The starting design is a 78-residue helical minibinder set against an Hpt domain-containing protein from Desulfovibrio. Every structure and outcome here is a prediction, and none comes from a binding measurement.

Target sequence: MSAAVRVDPSLAGILPRYLEICRAESAALLEAALNRDLESTRLLGHRLKGSGASYGLAEISRLGGEAEAASLAGDRARVLALSGELARYLENLDVICGEDACKS

Starting design: SKNKDPNETFRFIAKQLIKHMKKSGNPEEIKEVLDEVFKEFEKQFKDIDKKTKEELKKENEKAKKEIEEEVKEKEEKN

The binder lays its first two helices across a helical face of the target. Binder residues Phe12, Ile13, Leu17, Val33, Val37 and Phe41 cover a nonpolar patch formed by the target's Leu34, Leu80, Ala81, Gly84 and Ala87. At the rim, the binder's Glu36 and Glu40 form salt bridges with the target's Arg76 and Arg78. Each variant is compared with the working design, initially this one. Mutated residues are always the binder's, and the partners they contact are the target's.

The first variant has asparagine in place of Lys23, arginine in place of Glu40 and leucine in place of Phe41. Lys23 has no regular partner, Glu40 pairs with Arg78 while lying near Asp75, and Phe41 rests on Ala81. The combination is computed to be unfavorable. Arg40 pairs with Asp75 but faces the like charge of Arg78, and Leu41 hardly reaches Ala81. Either the reversed charge or the thinner packing could be responsible.

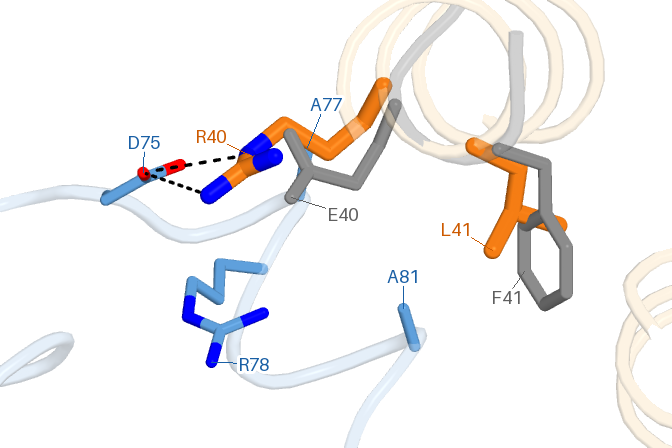
Arginine in place of Glu40 and leucine in place of Phe41 near Asp75, Arg78 and Ala81, with old side chains gray, new ones orange and target residues blue. Dashes in these pictures mark polar contacts in a single prediction; the discussion ignores those that don't recur across predictions.

Next, arginine goes in place of Lys23, threonine in place of Gln44 and glycine in place of Asp47. Of these, only Gln44 reaches the target, brushing Arg78, Ala81 and Glu85. The modelled interaction gets weaker. Arg23 gains a salt bridge to Glu31, but Thr44 makes no lasting contact and the binder's Thr9 leaves Glu85. Glycine may also loosen the second helix.

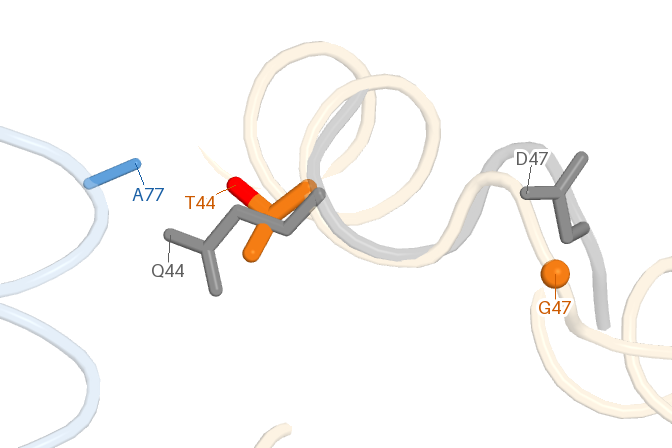
Threonine in place of Gln44 and glycine in place of Asp47, with the target's Ala77.

Valine in place of Lys2 comes with tyrosine in place of Ile13 and alanine in place of Val33. Lys2 grazes Met1, Ile13 sits on Ala81 and Gly84, and Val33 meets Leu34. This is computed to be strongly unfavorable, and no reliable binding arrangement emerges. Tyrosine may be too large for the close approach to the target helix, while alanine would leave Leu34 less covered.

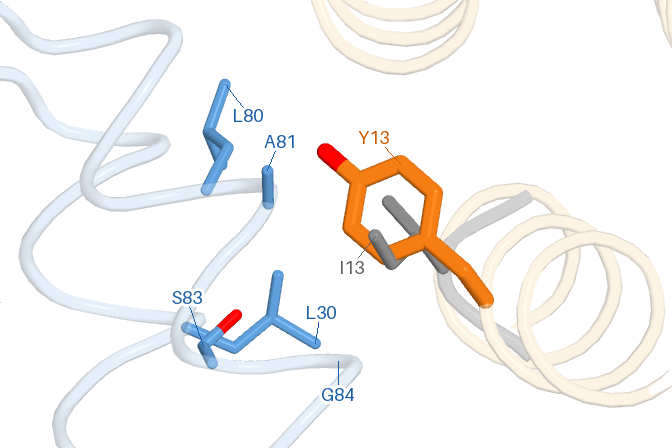
Tyrosine in place of Ile13, with the target's Leu30, Leu80, Ala81 and Gly84.

Another variant carries serine in place of Asp5, aspartate in place of Glu8 and tyrosine in place of Gln44. Asp5 skims Arg88, Glu8 lies against it, and Gln44 lightly touches Arg78, Ala81 and Glu85. The set is computed to be unfavorable. Asp8 pairs with Arg88 and Tyr44 leans on Arg78, but the binder's Glu40 loses its bridge to Arg78, perhaps because the ring intrudes.

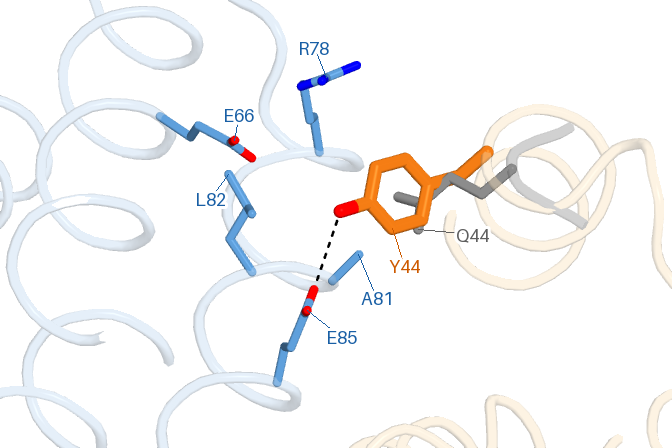
Tyrosine in place of Gln44, with the target's Arg78, Ala81, Leu82 and Glu85.

Asparagine in place of Ser1, which has no partner, joins arginine in place of Glu40 and glutamate in place of Gln44, both neighbors of Arg78. The modelled interaction weakens. Arg40 again bridges to Asp75, and Glu44 takes over the pairing with Arg78. The extra salt bridge apparently does not offset having two positive charges side by side.

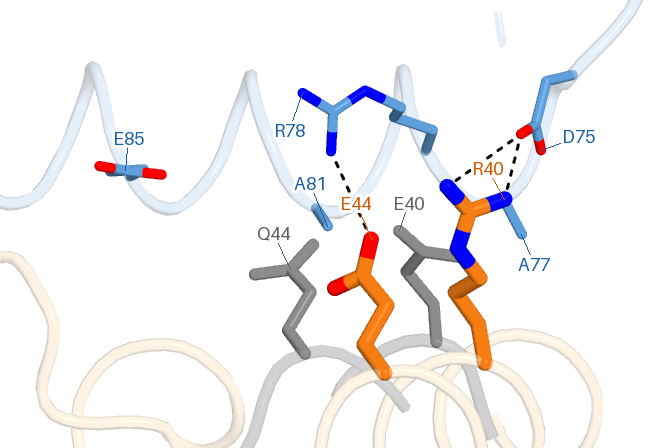
Arginine in place of Glu40 and glutamate in place of Gln44, with the target's Asp75, Arg78 and Glu85.

The following variant puts glutamate in place of Asp5, at the fringe of Arg88, valine in place of Ile13, over Ala81 and Gly84, and alanine in place of Phe41, on Ala81. It is computed to be unfavorable. Glu5 bridges to Arg88, but Val13 only grazes Leu80 and Gly84, Ala41 falls short of the target, and the binder's Phe12 leaves Gly84. With such small residues on the target's side, the binder probably has to supply the bulk.

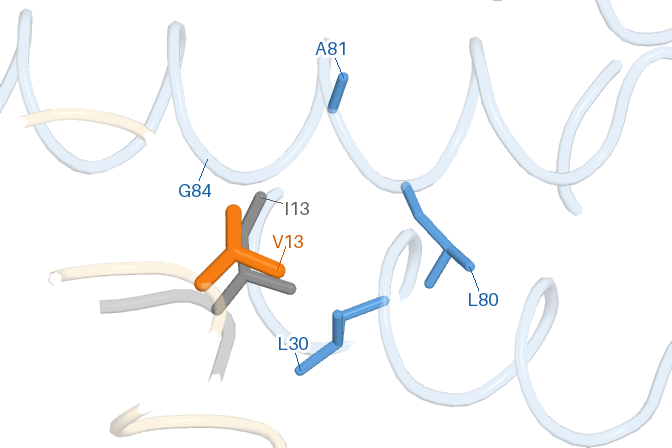
Valine in place of Ile13, with the target's Leu30, Leu80, Ala81 and Gly84.

Then come glutamine in place of Ser1, glycine in place of Glu8 and isoleucine in place of Leu56. Glu8 lies against Arg88, while the other two have no steady partner. The modelled interaction gets much stronger, and this becomes the working design. Gln1 brushes Arg62, Gly8 scarcely meets Arg88, and third-helix Ile56 stays off the interface. The binder's Asp5 now bridges to Arg88 and its Asn3 settles on Glu85. Removing the side chain at position 8 may let the N-terminal loop approach, though no mutation is tested alone.

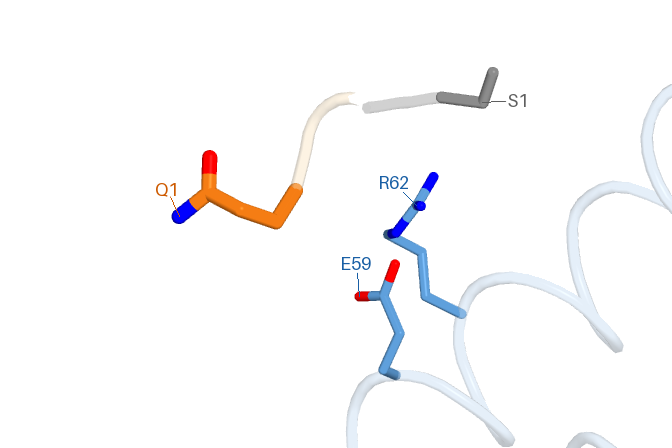
Glutamine in place of Ser1, with the target's Glu59 and Arg62.

On this background, proline goes in place of Gln1, aspartate in place of Glu40 and alanine in place of Phe41. The old residues respectively brush Arg62, pair with Arg78 and cover Ala81. The result is computed to be highly unfavorable. Asp40 keeps the salt bridge, whereas Pro1 and Ala41 lose touch with the target. The missing aromatic ring is a likely cause.

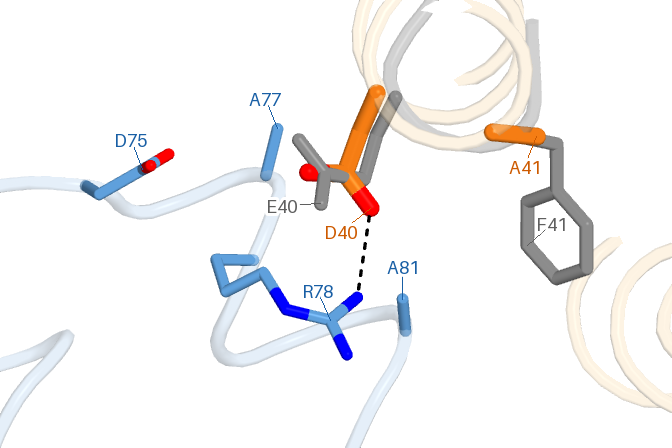
Aspartate in place of Glu40 and alanine in place of Phe41, with the target's Ala77, Arg78 and Ala81.

Lysine in place of Asn3, glutamate in place of Ile13 and histidine in place of Glu40 alter contacts with Glu85, the Ala81 and Gly84 surface, and Arg78, respectively. The modelled interaction gets far weaker, and the binder's placement is uncertain. Burying a charge at position 13 would be costly, and histidine cannot offer Arg78 a negative charge.

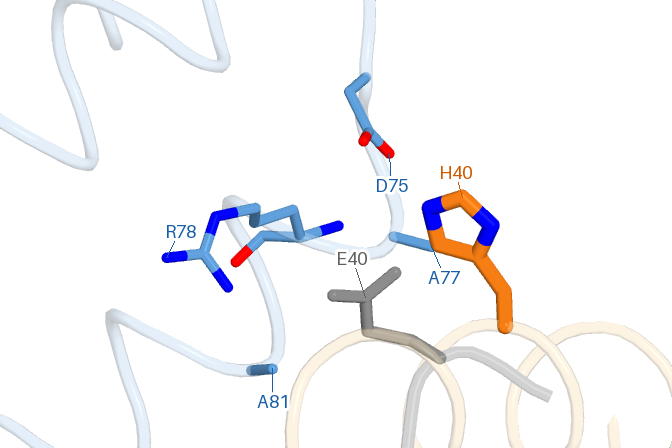
Histidine in place of Glu40, with the target's Asp75, Ala77, Arg78 and Ala81.

The next variant has isoleucine in place of both Asn3, on Glu85, and Leu17, on Leu34, plus arginine in place of Glu36, which bridges to the target's Arg36 and Arg76. It is computed to be very unfavorable. Both isoleucines keep their partners, but the new arginine only grazes Ala77. Although the binder's Glu29 picks up the target's Arg36, a positive charge probably suits this basic rim poorly.

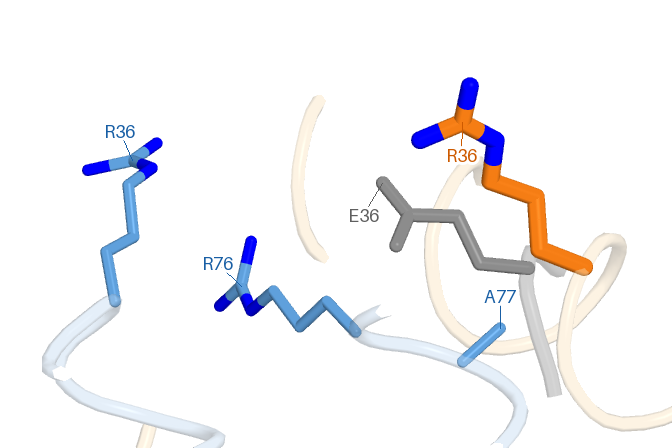
Arginine in place of Glu36, with the target's Arg36, Arg76 and Ala77.

Leucine in place of Asn7 accompanies tryptophan in place of His20 and threonine in place of Gln44. Asn7 has no partner, His20 rests on Leu34, and Gln44 just reaches Arg78. The change is computed to be favorable, and the variant becomes the working design. Trp20 also rests on Leu34, while Leu7 and Thr44 make no lasting contact. The larger ring may cover the leucine better, though the contacts alone do not explain the gain.

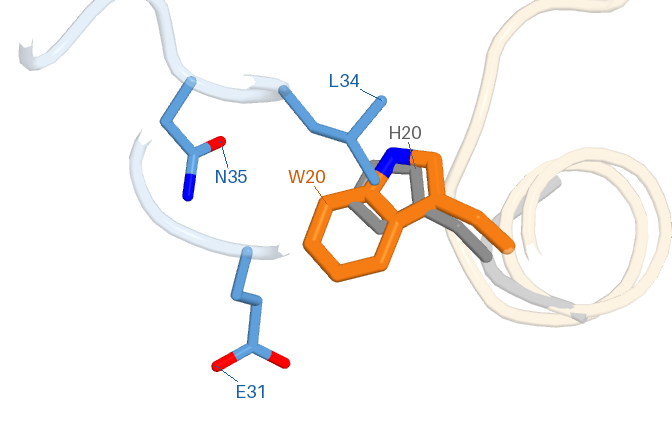
Tryptophan in place of His20, with the target's Glu31, Leu34 and Asn35.

Arginine in place of Lys23 is now combined with aspartate in place of both Glu29 and Glu40. Lys23 brushes Glu31, Glu29 brushes Leu34, and Glu40 pairs with Arg78. The modelled interaction gets weaker. Arg23 bridges to Glu31 and Asp40 holds Arg78, while Asp29 no longer reaches the target. That small loss is not an obvious explanation.

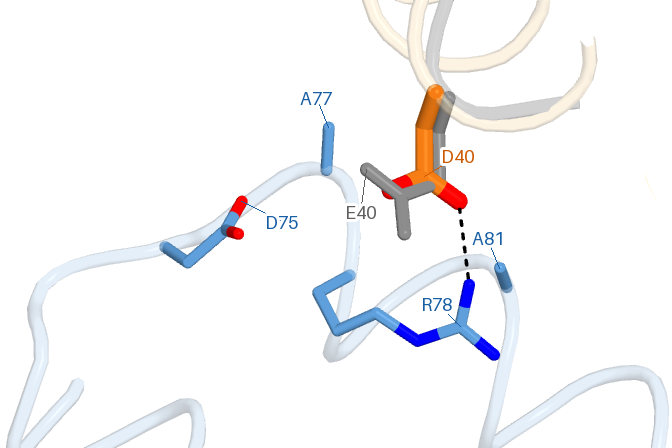
Aspartate in place of Glu40, with the target's Asp75, Ala77, Arg78 and Ala81.

A related variant repeats arginine in place of Lys23 and aspartate in place of Glu40, near Glu31 and Arg78, but adds alanine in place of Ile30, which has no partner. The modelled interaction is essentially unchanged, so the working design stays. Arg23 and Asp40 pair as in the previous variant. The binder's Glu29 bridges to the target's Arg36 and Arg76 and its Trp20 hydrogen-bonds to Asn35, but its Leu17 leaves Leu34. Aspartate thus seems tolerable at position 40, and the previous setback may involve position 29.

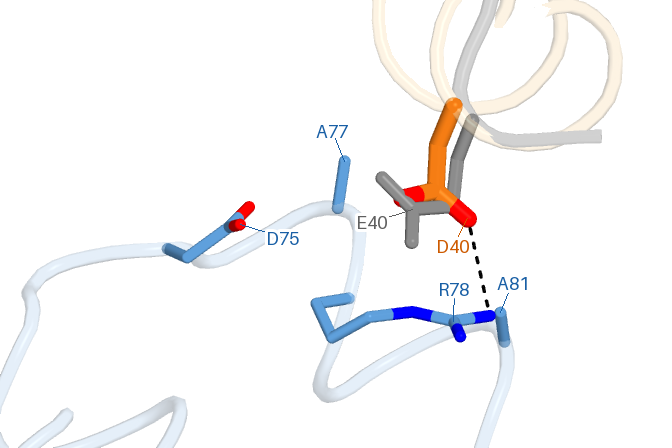
Aspartate in place of Glu40 in this variant, beside the target's Asp75, Ala77 and Arg78.

Tyrosine in place of Gln1, aspartate in place of Gly8 and leucine in place of Glu36 follow. Gln1 and Gly8 lightly touch Arg62 and Arg88, and Glu36 pairs with Arg76. Together they are computed to be strongly unfavorable. Tyr1 finds no steady partner, Asp8 bridges to Arg88 while the binder's Asp5 loses it, and Leu36 merely skims Ala77. One salt bridge is swapped and another lost, which probably contributes.

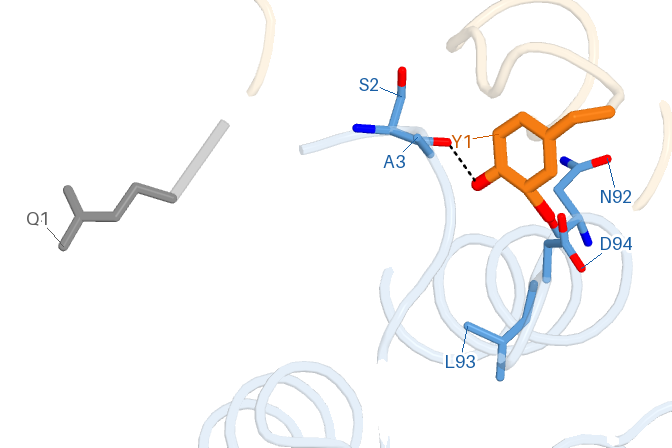
Tyrosine in place of Gln1, with the target's Ser2, Ala3, Asn92, Leu93 and Asp94.

Another set puts arginine in place of Lys2, histidine in place of Asn3 and serine in place of Glu40. Lys2 grazes Arg62 and Glu85, Asn3 lies on Glu85, and Glu40 pairs with Arg78. The modelled interaction becomes much weaker. Arg2 presses against the like-charged Arg62, His3 loses Glu85, and Ser40 keeps only Ala77. Both ends of the interface appear to suffer.

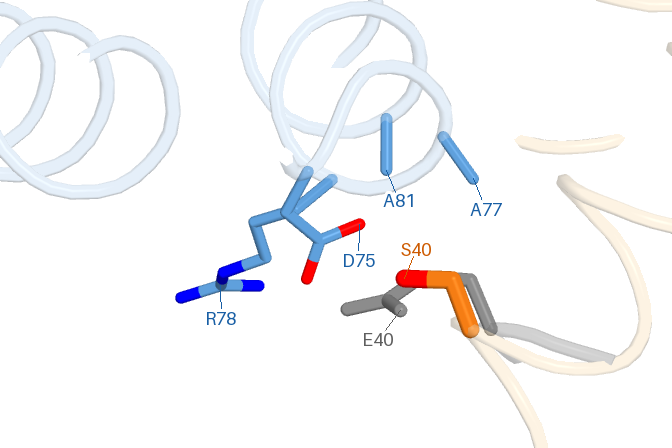
Serine in place of Glu40, with the target's Asp75, Ala77, Arg78 and Ala81.

Serine in place of Glu40, the partner of Arg78, returns with glutamate in place of Gly8, near Arg88, and isoleucine in place of Val33, which skims Leu34, Arg76 and Leu80. This is computed to be highly unfavorable. Glu8 lies against Arg88 and Ile33 against Leu34 and Arg76, but Ser40 again keeps only Ala77. The lost salt bridge may matter, as may restoring a side chain at position 8.

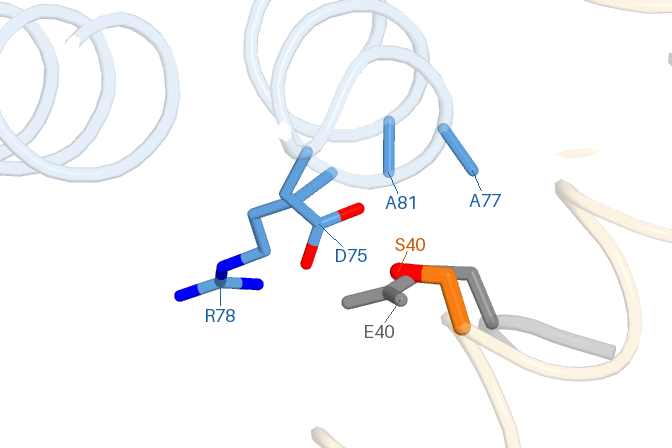
Serine in place of Glu40 in this variant, beside the target's Asp75, Ala77 and Arg78.

Phenylalanine goes in place of Leu17 and tyrosine in place of Trp20, both over Leu34, with tryptophan in place of Phe41, over Ala81. The modelled interaction weakens sharply, and no dependable placement is found. Larger rings at positions 17 and 41 may overfill the interface, but there are no trustworthy contacts to confirm it.

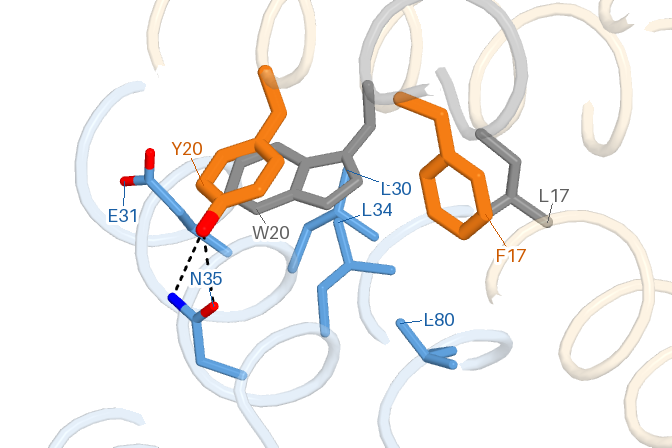
Tyrosine in place of Trp20 and phenylalanine in place of Leu17, with the target's Leu30, Glu31, Leu34 and Leu80.

Isoleucine in place of Phe12 joins glutamine in place of Glu36 and arginine in place of Glu40. Phe12 spans Gly84, Ala87 and Arg88, and the glutamates pair with Arg76 and Arg78. The variant is computed to be very unfavorable. Ile12 misses Gly84, Gln36 only brushes Arg76 and Ala77, and Arg40 pairs with Asp75 while crowding Arg78. The binder's Glu29 reaches Arg76, seemingly too little compensation for losing both acids.

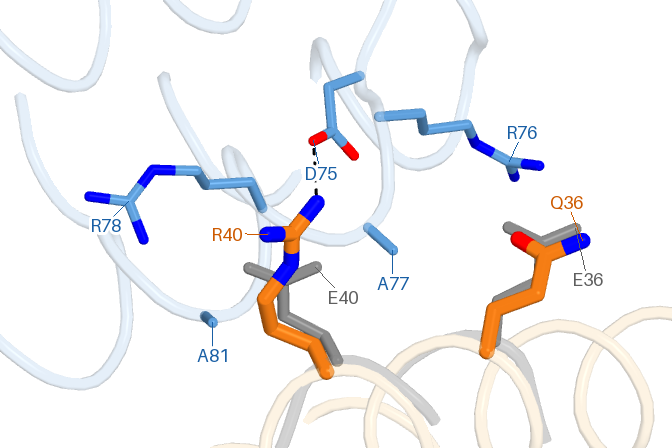
Arginine in place of Glu40 and glutamine in place of Glu36, with the target's Asp75, Arg76 and Arg78.

Aspartate in place of Gly8 comes with arginine in place of Glu29 and alanine in place of Glu36. Gly8 and Glu29 graze Arg88 and Leu34, and Glu36 pairs with Arg76. The modelled interaction gets far weaker, with no trustworthy arrangement of the complex. Removing two acids and adding a positive charge near the target's arginines plausibly causes repulsion.

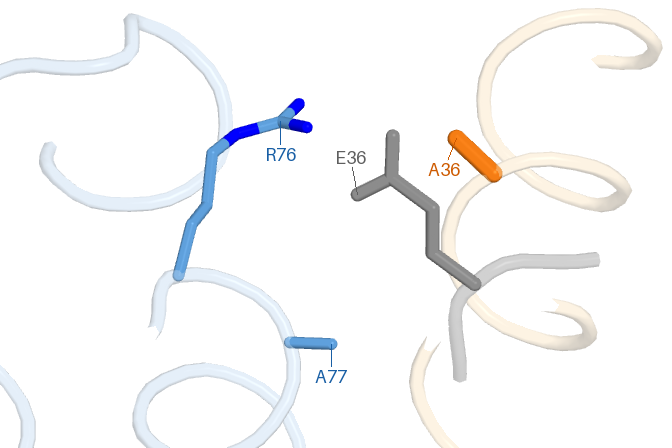
Alanine in place of Glu36, with the target's Arg76 and Ala77.

The best design overall is the working design carrying Gln1, Leu7, Gly8, Trp20, Thr44 and Ile56. Its interface is predicted with confidence, and its modelled interaction is much stronger than that of the start.

Final design: QKNKDPLGTFRFIAKQLIKWMKKSGNPEEIKEVLDEVFKEFEKTFKDIDKKTKEEIKKENEKAKKEIEEEVKEKEEKN

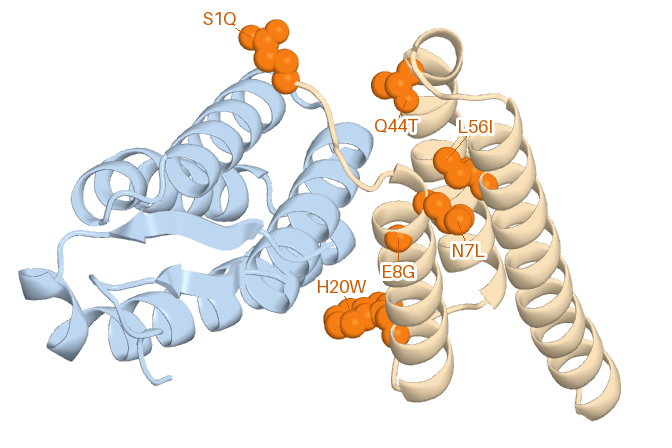
The final complex, with the target pale blue, the binder pale orange and side chains that differ from the start as orange spheres.

Since the mutations come in groups, the preferences at single positions are inferences. The predictions favor a closely fitted nonpolar center, with binder Phe12 over the target's Gly84 and Ala87, Ile13 and Phe41 over Ala81, Val37 on Leu80, and Leu17 and Trp20 on Leu34. At the rim, they favor binder acids facing target arginines: Asp5 for Arg88, Glu36 for Arg76, and glutamate or possibly aspartate at position 40 for Arg78. Glycine at position 8 accompanies the largest predicted gain, with binder Asn3 lying on Glu85. The predictions argue against shrinking, enlarging or charging positions 13 and 41 in the ways tried, against neutral or positive residues at 36 and 40, and against adding peripheral salt bridges at the expense of central packing.